Interviewer: The target is the RacP protein from Streptomyces, possibly just one domain of it, with this sequence: MKPTVSADRIRVALSEARPAVLSFKQLVAATELSPSQTRRGLGILRDIAAQDHLPPLIWTLADGYRFSGDPVELEAYEQAIFKRKLNEFARLITDTIGPHAELDPEDEWVQLVLAQLNGIRAALDMLVRFRRGGTARVGR

The starting minibinder is: EDDEDDDDFDDEEKAAELGEEMEDMVEEAGISPKMIALLELVYYLYDNKGVSPRFLYNQFKAFYNKYMASQ

Backbone model:
Amino acid sequence: MKPTVSADRIRVALSEARPAVLSFKQLVAATELSPSQTRRGLGILRDIAAQDHLPPLIWTLADGYRFSGDPVELEAYEQAIFKRKLNEFARLITDTIGPHAELDPEDEWVQLVLAQLNGIRAALDMLVRFRRGGTARVGR
Amino acid sequence: EDDEDDDDFDDEEKAAELGEEMEDMVEEAGISPKMIALLELVYYLYDNKGVSPRFLYNQFKAFYNKYMASQ
């Protein structure tokens, strides 16, 4: 099955389920796709939705997938992505770049990468700490 | 059973697949309160703290294996 056909089945299933959220397992069942076909279709669907100006596709592990036009949901989803990227960069430093720096402390590449990553992490940290309307986001 | 192409996976879709595997383990454990509480912790850590889904899966599976061996 072509991935664009899988993406269209997923789009239809999500649209028909509204306002309900669908888990990955529920998507597999509703579309009659394999897990692999569903994963490929979801990736393509994100690109198609952006090209067609549809609401973004968002996801949480606890709940699942939905298209969302809600700015609060979108902000939370985007902040969660930034938190994961921060953790990924921290692991990269701990597991690879740090040991590399110990092998060659004067390596110009290592110094450049650390400087750039520290700048990126600072910017992401500002984004994940952003709070709209003060206490309205406490306890989310 | 097919060959997985990691290049074709979005990180979220891979995390979703691991989540479904952990939910299946909870069902295998007879819907144990301990297993449910651990799964809810996994959801929280991934969705709110950005902890690696592979790390969470490995920890969850290790607990599941010990739990099932003790039944």
């Amino acid at each position: 099955m072509k991935p664009t056909v899988s993406a269209d089945r997923i789009r239809v299933a999500l649209s028909e389920a509204r306002p309900a959220v669908l888990s990955f397992k529920q998507l597999v069942a509703a579309t009659e796709l394999s897990p692999s076909q569903t994963r490929r279709g979801l990736g393509i669907l994100r690109d198609i939705a952006a090209q067609d100006h549809l609401p973004p596709l968002i996801w949480t592990l606890a709940d699942g997938y939905r298209f969302s036009g809600d700015p609060v949901e979108l902000e939370a989803y985007e902040q969660a992505i930034f938190k994961r990227k921060l953790n990924e960069f921290a692991r990269l430093i701990t597991d690879t770049i740090g040991p590399h720096a110990e092998l060659d402390p004067e390596d110009e590449w290592v110094q450049l990468v650390l400087a750039q990553l520290n700048g990126i992490r600072a910017a992401l940290d500002m984004l994940v700490r952003f709070r709209r309307g003060g206490t309205a986001r406490v306890g989310r | 059973e097919d060959d997985e192409d990691d290049d074709d996976f979005d990180d979220e879709e891979k995390a979703a697949e691991l989540g479904e595997e952990m939910e299946d383990m909870v069902e295998e454990a007879g819907i144990s309160p301990k297993m449910i509480a651990l799964l809810e912790l996994v959801y929280y850590l991934y969705d709110n703290k950005g902890v690696s889904p592979r790390f969470l899966y490995n920890q969850f599976k290790a607990f599941y294996n010990k739990y099932m061996a003790s039944q």

Designer: All the structures and binding effects here are predicted by computation rather than measured in a laboratory.

Interviewer: The first candidate changes the binder's D to Y at position 8, in a loop, and E to Y at position 12, in helix 1. How does it fare?

Designer: It scores far below the starting design, which remains our template, the best design so far. Binder D8 has no lasting contact, but E12 forms salt bridges with the target's R46 and R84, lies against W59 and hydrogen-bonds to Y77. A bulky, neutral ring may fit poorly there, though the candidate cannot be placed reliably and neither substitution is tested alone.

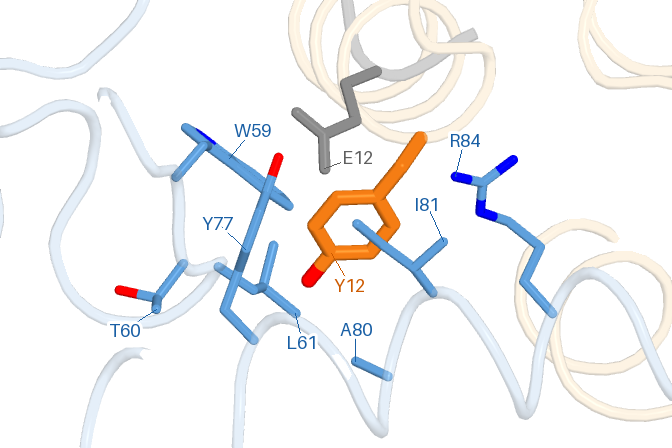
E to Y at binder position 12 near target W59, Y77 and R84, with the old side chain gray, the new one orange and target residues blue. Here and below, any dashes link polar atoms that lie close in one sampled model; the text follows the consensus of the predictions, so the two can differ.

Interviewer: What about F to Y at position 9, in the loop, with Y to K at position 43, in helix 2?

Designer: The predicted effect is positive, and this becomes the template. Position 9 makes no consistent contact either way, and binder K43 rests against the target's L61 and A62 as the tyrosine does. Binder Y46 now hydrogen-bonds to target R84 through backbone rather than side-chain atoms. None of that clearly explains the gain.

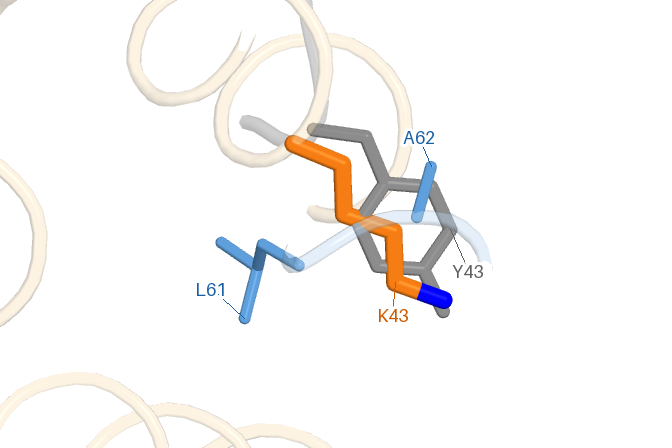
Y to K at binder position 43, beside target L61 and A62.

Interviewer: And K to V at position 43, by itself?

Designer: That is computed to be strongly unfavorable, so K43 stays. Valine still meets the target's L61 and A62, so the contacts offer no explanation. Its short, branched side chain may suit the helix less well than lysine or tyrosine.

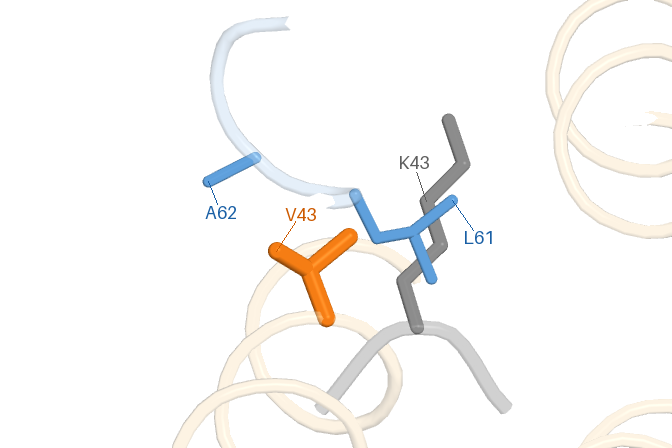
K to V at binder position 43, with target L61 and A62.

Interviewer: Take E to Q at position 4, in the loop, and Y to L at position 46, in helix 2.

Designer: The calculation heavily disfavors the pair, and the template stands. Binder E4 only grazes target R40, whereas Y46 nestles against the target's W59, L61 and R84. The candidate has no trustworthy placement. I suspect the loss of the broad aromatic ring, but the substitutions are not separated.

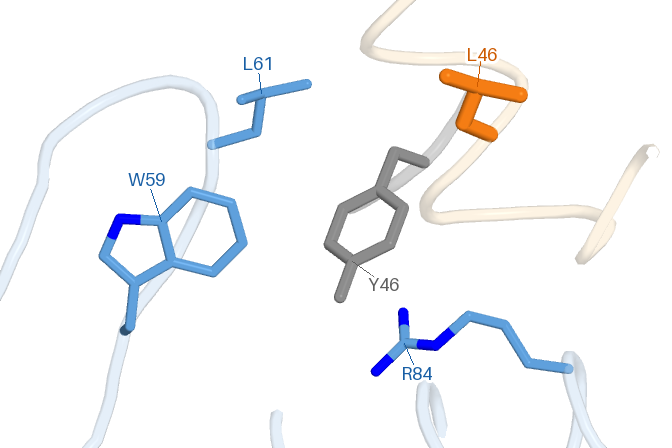
Y to L at binder position 46, overlaid on the template's pose, near target W59, L61 and R84.

Interviewer: What happens with E to L at position 4 and Y to F at position 46?

Designer: This is also predicted to be severely damaging and is dropped. Again the binder finds no dependable position. Phenylalanine preserves the ring beside target W59, so tyrosine's hydroxyl may matter. However, both candidates also remove binder E4's negative charge near target R40, which could contribute.

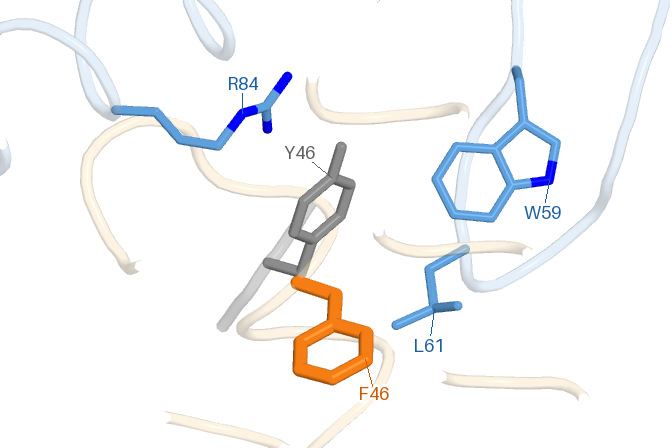
Y to F at binder position 46, overlaid on the template's pose, near target W59, L61 and R84.

Interviewer: How about E to S at position 13, in helix 1, and D to S at position 47, in helix 2?

Designer: The candidate scores below the template, which we keep. The binder shifts, and position 13 trades target L42 for R39. Binder D47 lies against the target's T60 and L61 and hydrogen-bonds to the backbone of L61 and A62, while serine makes only glancing contacts. Binder K14 also ends up near the like-charged target R39. Losing aspartate's hold on that loop may let the binder slip.

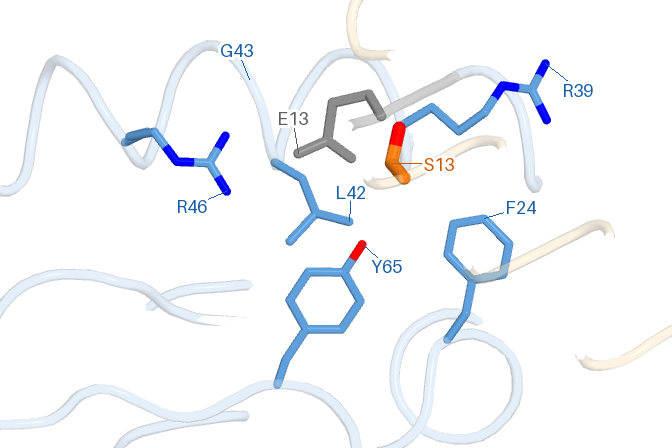
E to S at binder position 13, near target R39, L42 and R46.

Interviewer: Suppose we combine E to N at position 13, E to M at position 20, also in helix 1, and D to E at position 47.

Designer: The predicted effect is sharply negative, so none is retained. In the template, binder E13 touches target L42, and E20 touches target F24 and K25. The candidate's placement is too uncertain to describe. Glutamate at 47 keeps the charge but may overshoot the target's loop backbone, although any of these substitutions could be responsible.

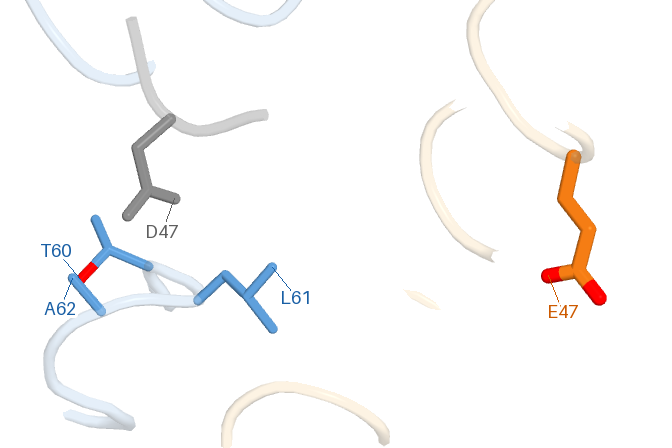
D to E at binder position 47, overlaid on the template's pose, beside target T60, L61 and A62.

Interviewer: And E to H at position 17, in helix 1, with G to R at position 50, in the loop after helix 2?

Designer: That ranks far beneath the template and is set aside. Binder E17 sits against target R39, and the backbone of G50 hydrogen-bonds to target N87. No reliable complex emerges. Glycine allows backbone shapes that arginine resists, and arginine adds positive charge near an already basic surface, but the histidine cannot be cleared.

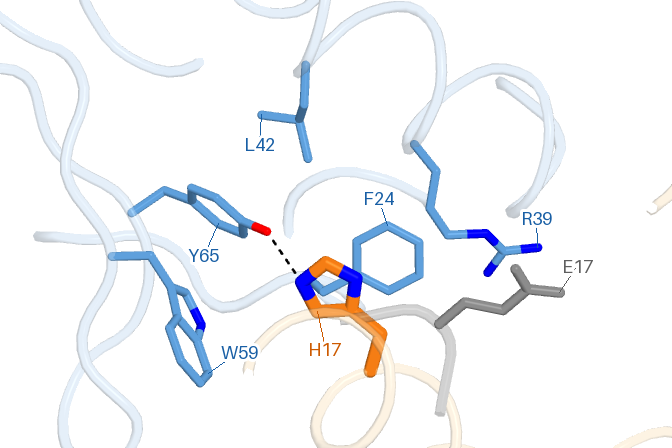
E to H at binder position 17, near target F24, R39 and L42.

Interviewer: What does E to W at position 20 do alone?

Designer: It is predicted to be advantageous and enters the template. Tryptophan keeps glutamate's contacts with the target's F24 and K25 and extends to V28. Its large ring probably covers this nonpolar patch better than a carboxylate can. Binder E12 also regains a salt bridge with target R84, and Y46 returns to a side-chain hydrogen bond with that arginine.

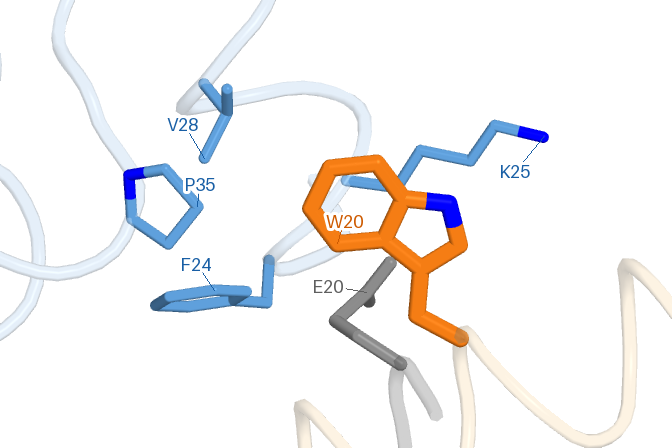
E to W at binder position 20, with target F24, K25 and V28.

Interviewer: Consider D to E at position 7, E to D at position 13 and S to N at position 52.

Designer: The calculation favors the set, and it all carries forward. Binder loop position 7 stays clear of the target, and loop position 52 still just brushes target R91. Like the glutamate in this template, D13 touches target L42, pairs with R46 and hydrogen-bonds to Y65, though it loses R39. Binder D10 gains a salt bridge to target R46, and A16 reaches target Y65. The shorter acid may let helix 1 settle closer, but the credit belongs to the set.

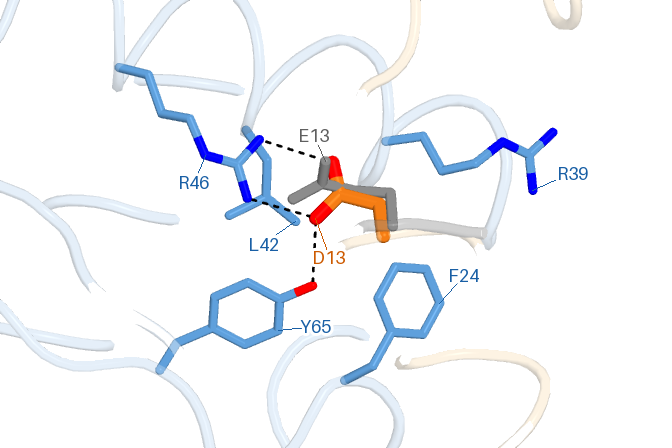
E to D at binder position 13, among target R39, L42, R46 and Y65.

Interviewer: What of E to M at position 12 with W to D at position 20?

Designer: The pair is computed to be roughly neutral, so the template is unchanged. Binder M12 stays against the target's W59 and Y77 but gives up the salt bridges and hydrogen bond. D20 loses target F24 and V28 while hydrogen-bonding to the backbone of K25. Methionine's flexible, nonpolar chain may compensate for these losses. Evidently the model does not strictly require a charge at 12.

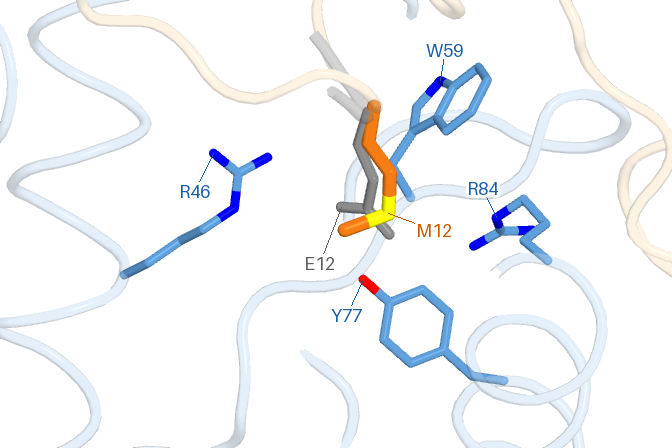
E to M at binder position 12, with target R46, W59, Y77 and R84.

Interviewer: Now take E to D at position 12, A to V at position 16, in helix 1, and D to I at position 47.

Designer: Together they are computed to be highly unfavorable, and we discard them. With no credible pose, I can only list suspects. Aspartate shortens position 12's reach toward target W59 and Y77. Valine may crowd the space that binder A16 occupies against target F24, W59 and Y65. Isoleucine's side chain cannot hydrogen-bond to the target's loop backbone.

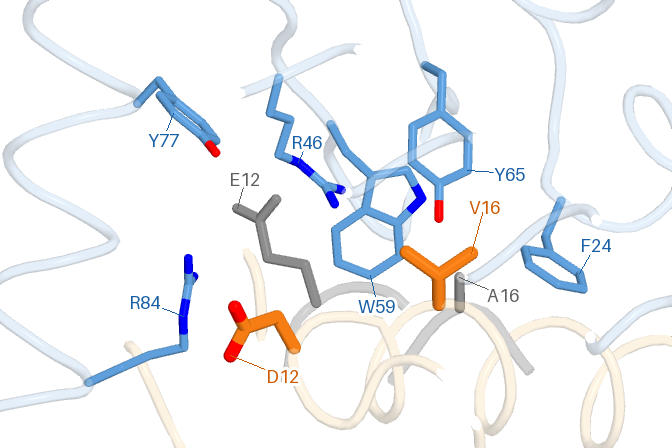
E to D at binder position 12 and A to V at position 16, overlaid on the template's pose, near target F24, W59, Y65 and Y77.

Interviewer: How do E to V at position 17 and I to G at position 31, in the loop between the helices, compare?

Designer: They score above the template and become part of it. Binder V17 keeps contact with target F24 and R39 but loses the salt bridge to R39, while position 31 stays off the interface. Binder D13 regains target R39, and D24 loses its salt bridge with target K25. Valine may suit the neighboring phenylalanine, or glycine may ease the turn, and we cannot tell which.

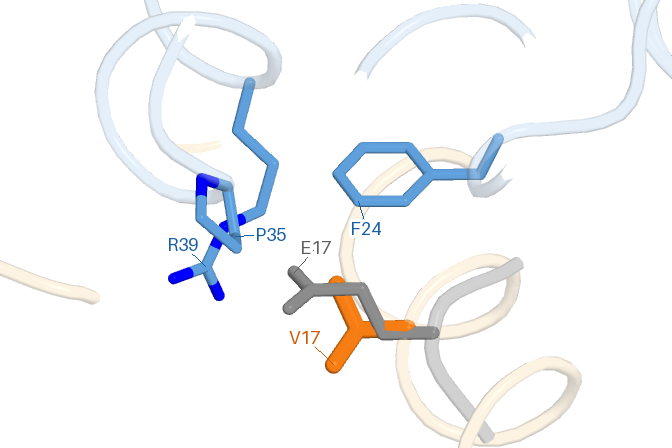
E to V at binder position 17, with target F24, P35 and R39.

Interviewer: In the loop before helix 1, what about E to Q at position 4, D to P at position 6 and D to P at position 10?

Designer: The predicted effect is negative, so the loop stays as it is. Binder Q4 gains a backbone hydrogen bond with target S36, but P6 loses a faint contact with target R39, and P10 cannot keep the salt bridge to target R46. Binder Y9 also leaves target R40, and E12 loses its pairing with target R84. Removing acids and stiffening the loop probably suits this arginine-rich face poorly.

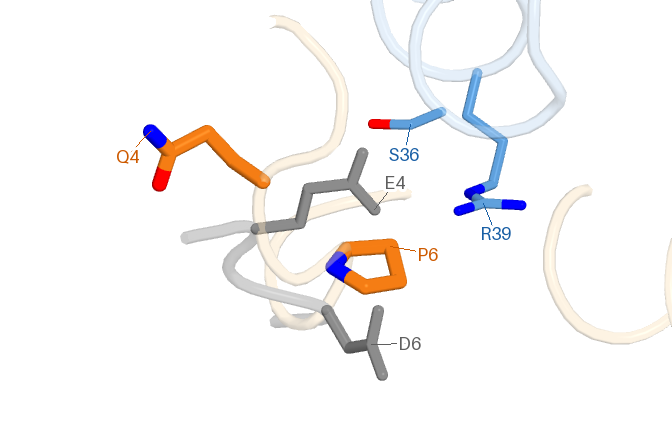
E to Q at binder position 4 and D to P at position 6, near target S36 and R39.

Interviewer: And Y to L at position 9, W to D at position 20 and N to P at position 52?

Designer: The calculation disfavors them, and the template holds. Binder Y9 by now spans the target's S36, R39 and R40, whereas leucine reaches only R39. D20 again gives up target F24 and V28, and P52 loses the light touch on target R91. Reduced coverage by the smaller side chains is a plausible cause.

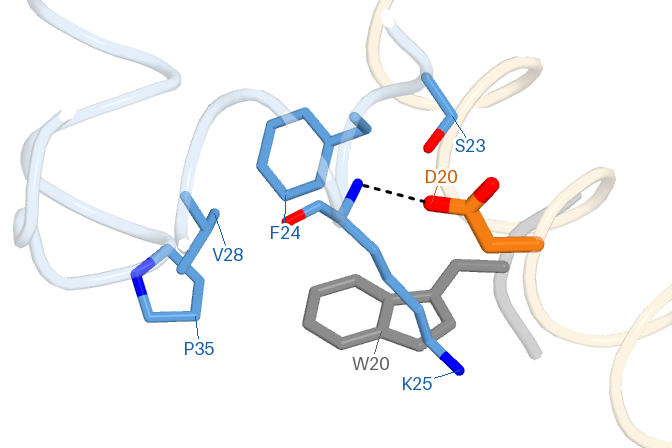
W to D at binder position 20, near target F24, K25 and V28.

Interviewer: What if W to D at position 20 comes with K to D at position 43?

Designer: That scores lower than the template and is not adopted. Binder D43 still meets target L61 and A62, but both D20 and A16 are out of contact with target F24. A restored salt bridge from binder D24 to target K25 apparently does not make up for the uncovered patch, though position 43 may share the blame.

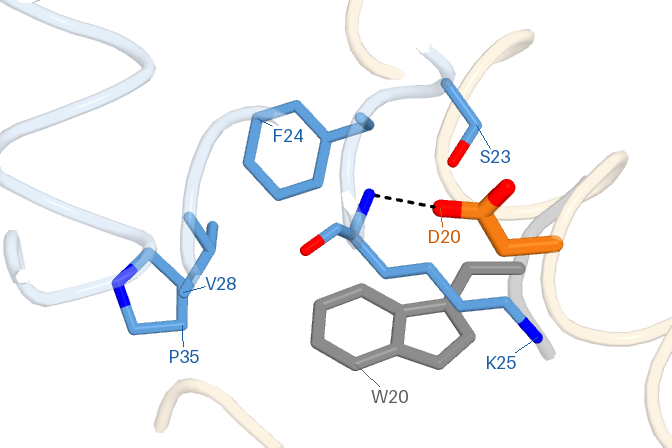
W to D at binder position 20, beside target F24, K25 and V28.

Interviewer: And W to D at position 20 with D to S at position 47?

Designer: This combination is predicted to be damaging, so we keep the template. Binder D20 stays with target K25 but leaves F24 and V28. S47 abandons the target loop and merely skims A80 and K83. Both helices seem to lose part of their hold.

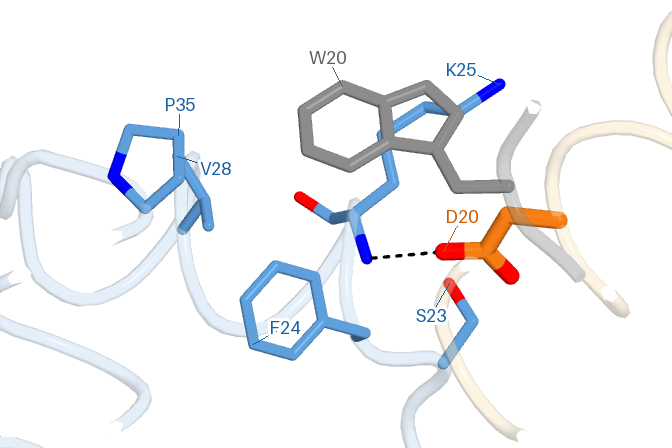
W to D at binder position 20, with target F24, K25 and V28.

Interviewer: How does K to D at position 43 fare with D to S at position 47?

Designer: The predicted effect is strongly negative, and neither is kept. Binder D43 gains a hydrogen bond to the backbone of target A62, but S47 lets go of that loop, and binder E12 and Y46 lose their polar links to target R84. An acid one helical turn away apparently cannot stand in for D47.

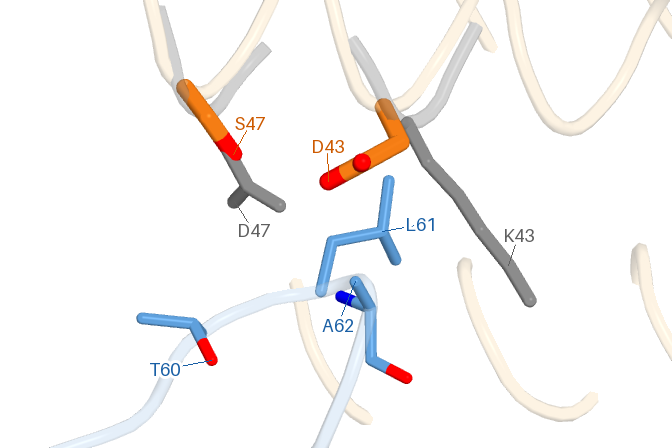
D to S at binder position 47 and K to D at position 43, beside target T60, L61 and A62.

Interviewer: What about D to N at position 47 alone?

Designer: It scores far below the template, so D47 stays. Asparagine is nearly the same size, yet it loses the hydrogen bonds to the backbone of target L61 and A62 and only brushes the loop. Binder E12's salt bridge to target R84 goes too. Backbone NH groups probably favor a charged carboxylate at just this reach, which fits the results with serine, glutamate and isoleucine.

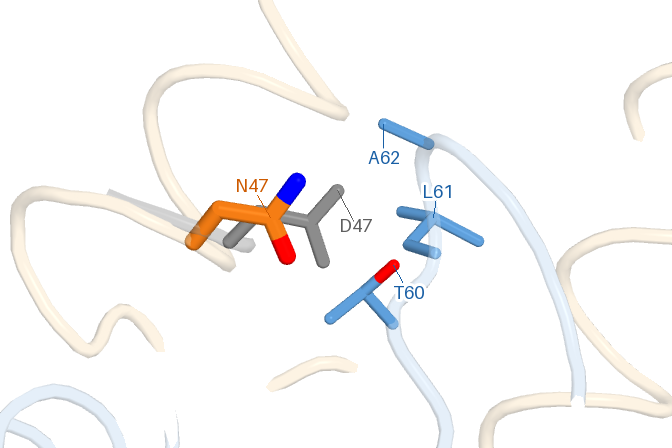
D to N at binder position 47, with target T60, L61 and A62.

Interviewer: Which design comes out best overall?

Designer: The template that took up V17 and G31, which also carries E7, Y9, D13, W20, K43 and N52. It scores far above the start, with a confidently predicted interface. Its sequence is: EDDEDDEDYDDEDKAAVLGWEMEDMVEEAGGSPKMIALLELVKYLYDNKGVNPRFLYNQFKAFYNKYMASQ

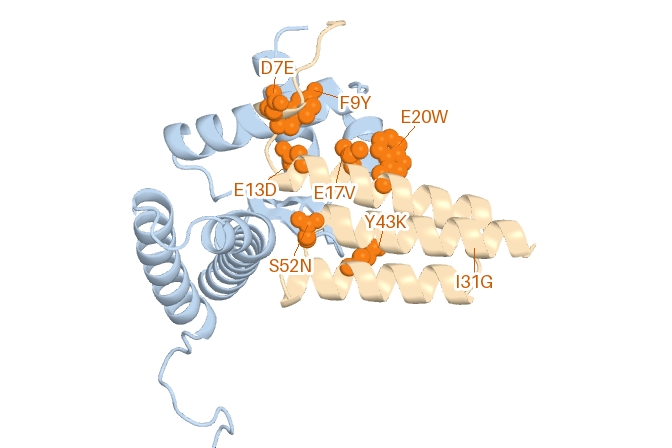
The final complex, with the target pale blue, the binder pale orange and side chains that differ from the start as orange spheres.

Interviewer: So what does this target want from a binder?

Designer: On helix 2, the predictions favor aspartate at 47 against the backbone of target L61 and A62, tyrosine at 46 between target W59 and R84, and lysine rather than valine at 43. The binder backbone from 48 to 50 adds hydrogen bonds to target K83 and N87.

Around helix 1, they favor acids at 10, 12 and 13 facing target R46, although methionine at 12 is tolerated in one pairing. The nonpolar surface around target F24 is best covered, in these models, by a small alanine at 16, valine at 17 and tryptophan at 20, while tyrosine at 9 lies across target R39 and R40.

They argue against replacing D47, even with a close relative, and, less directly, against altering Y46, shrinking W20 or swapping the leading loop's acids for prolines. The clearest evidence concerns positions 20, 43 and 47, where substitutions appear alone.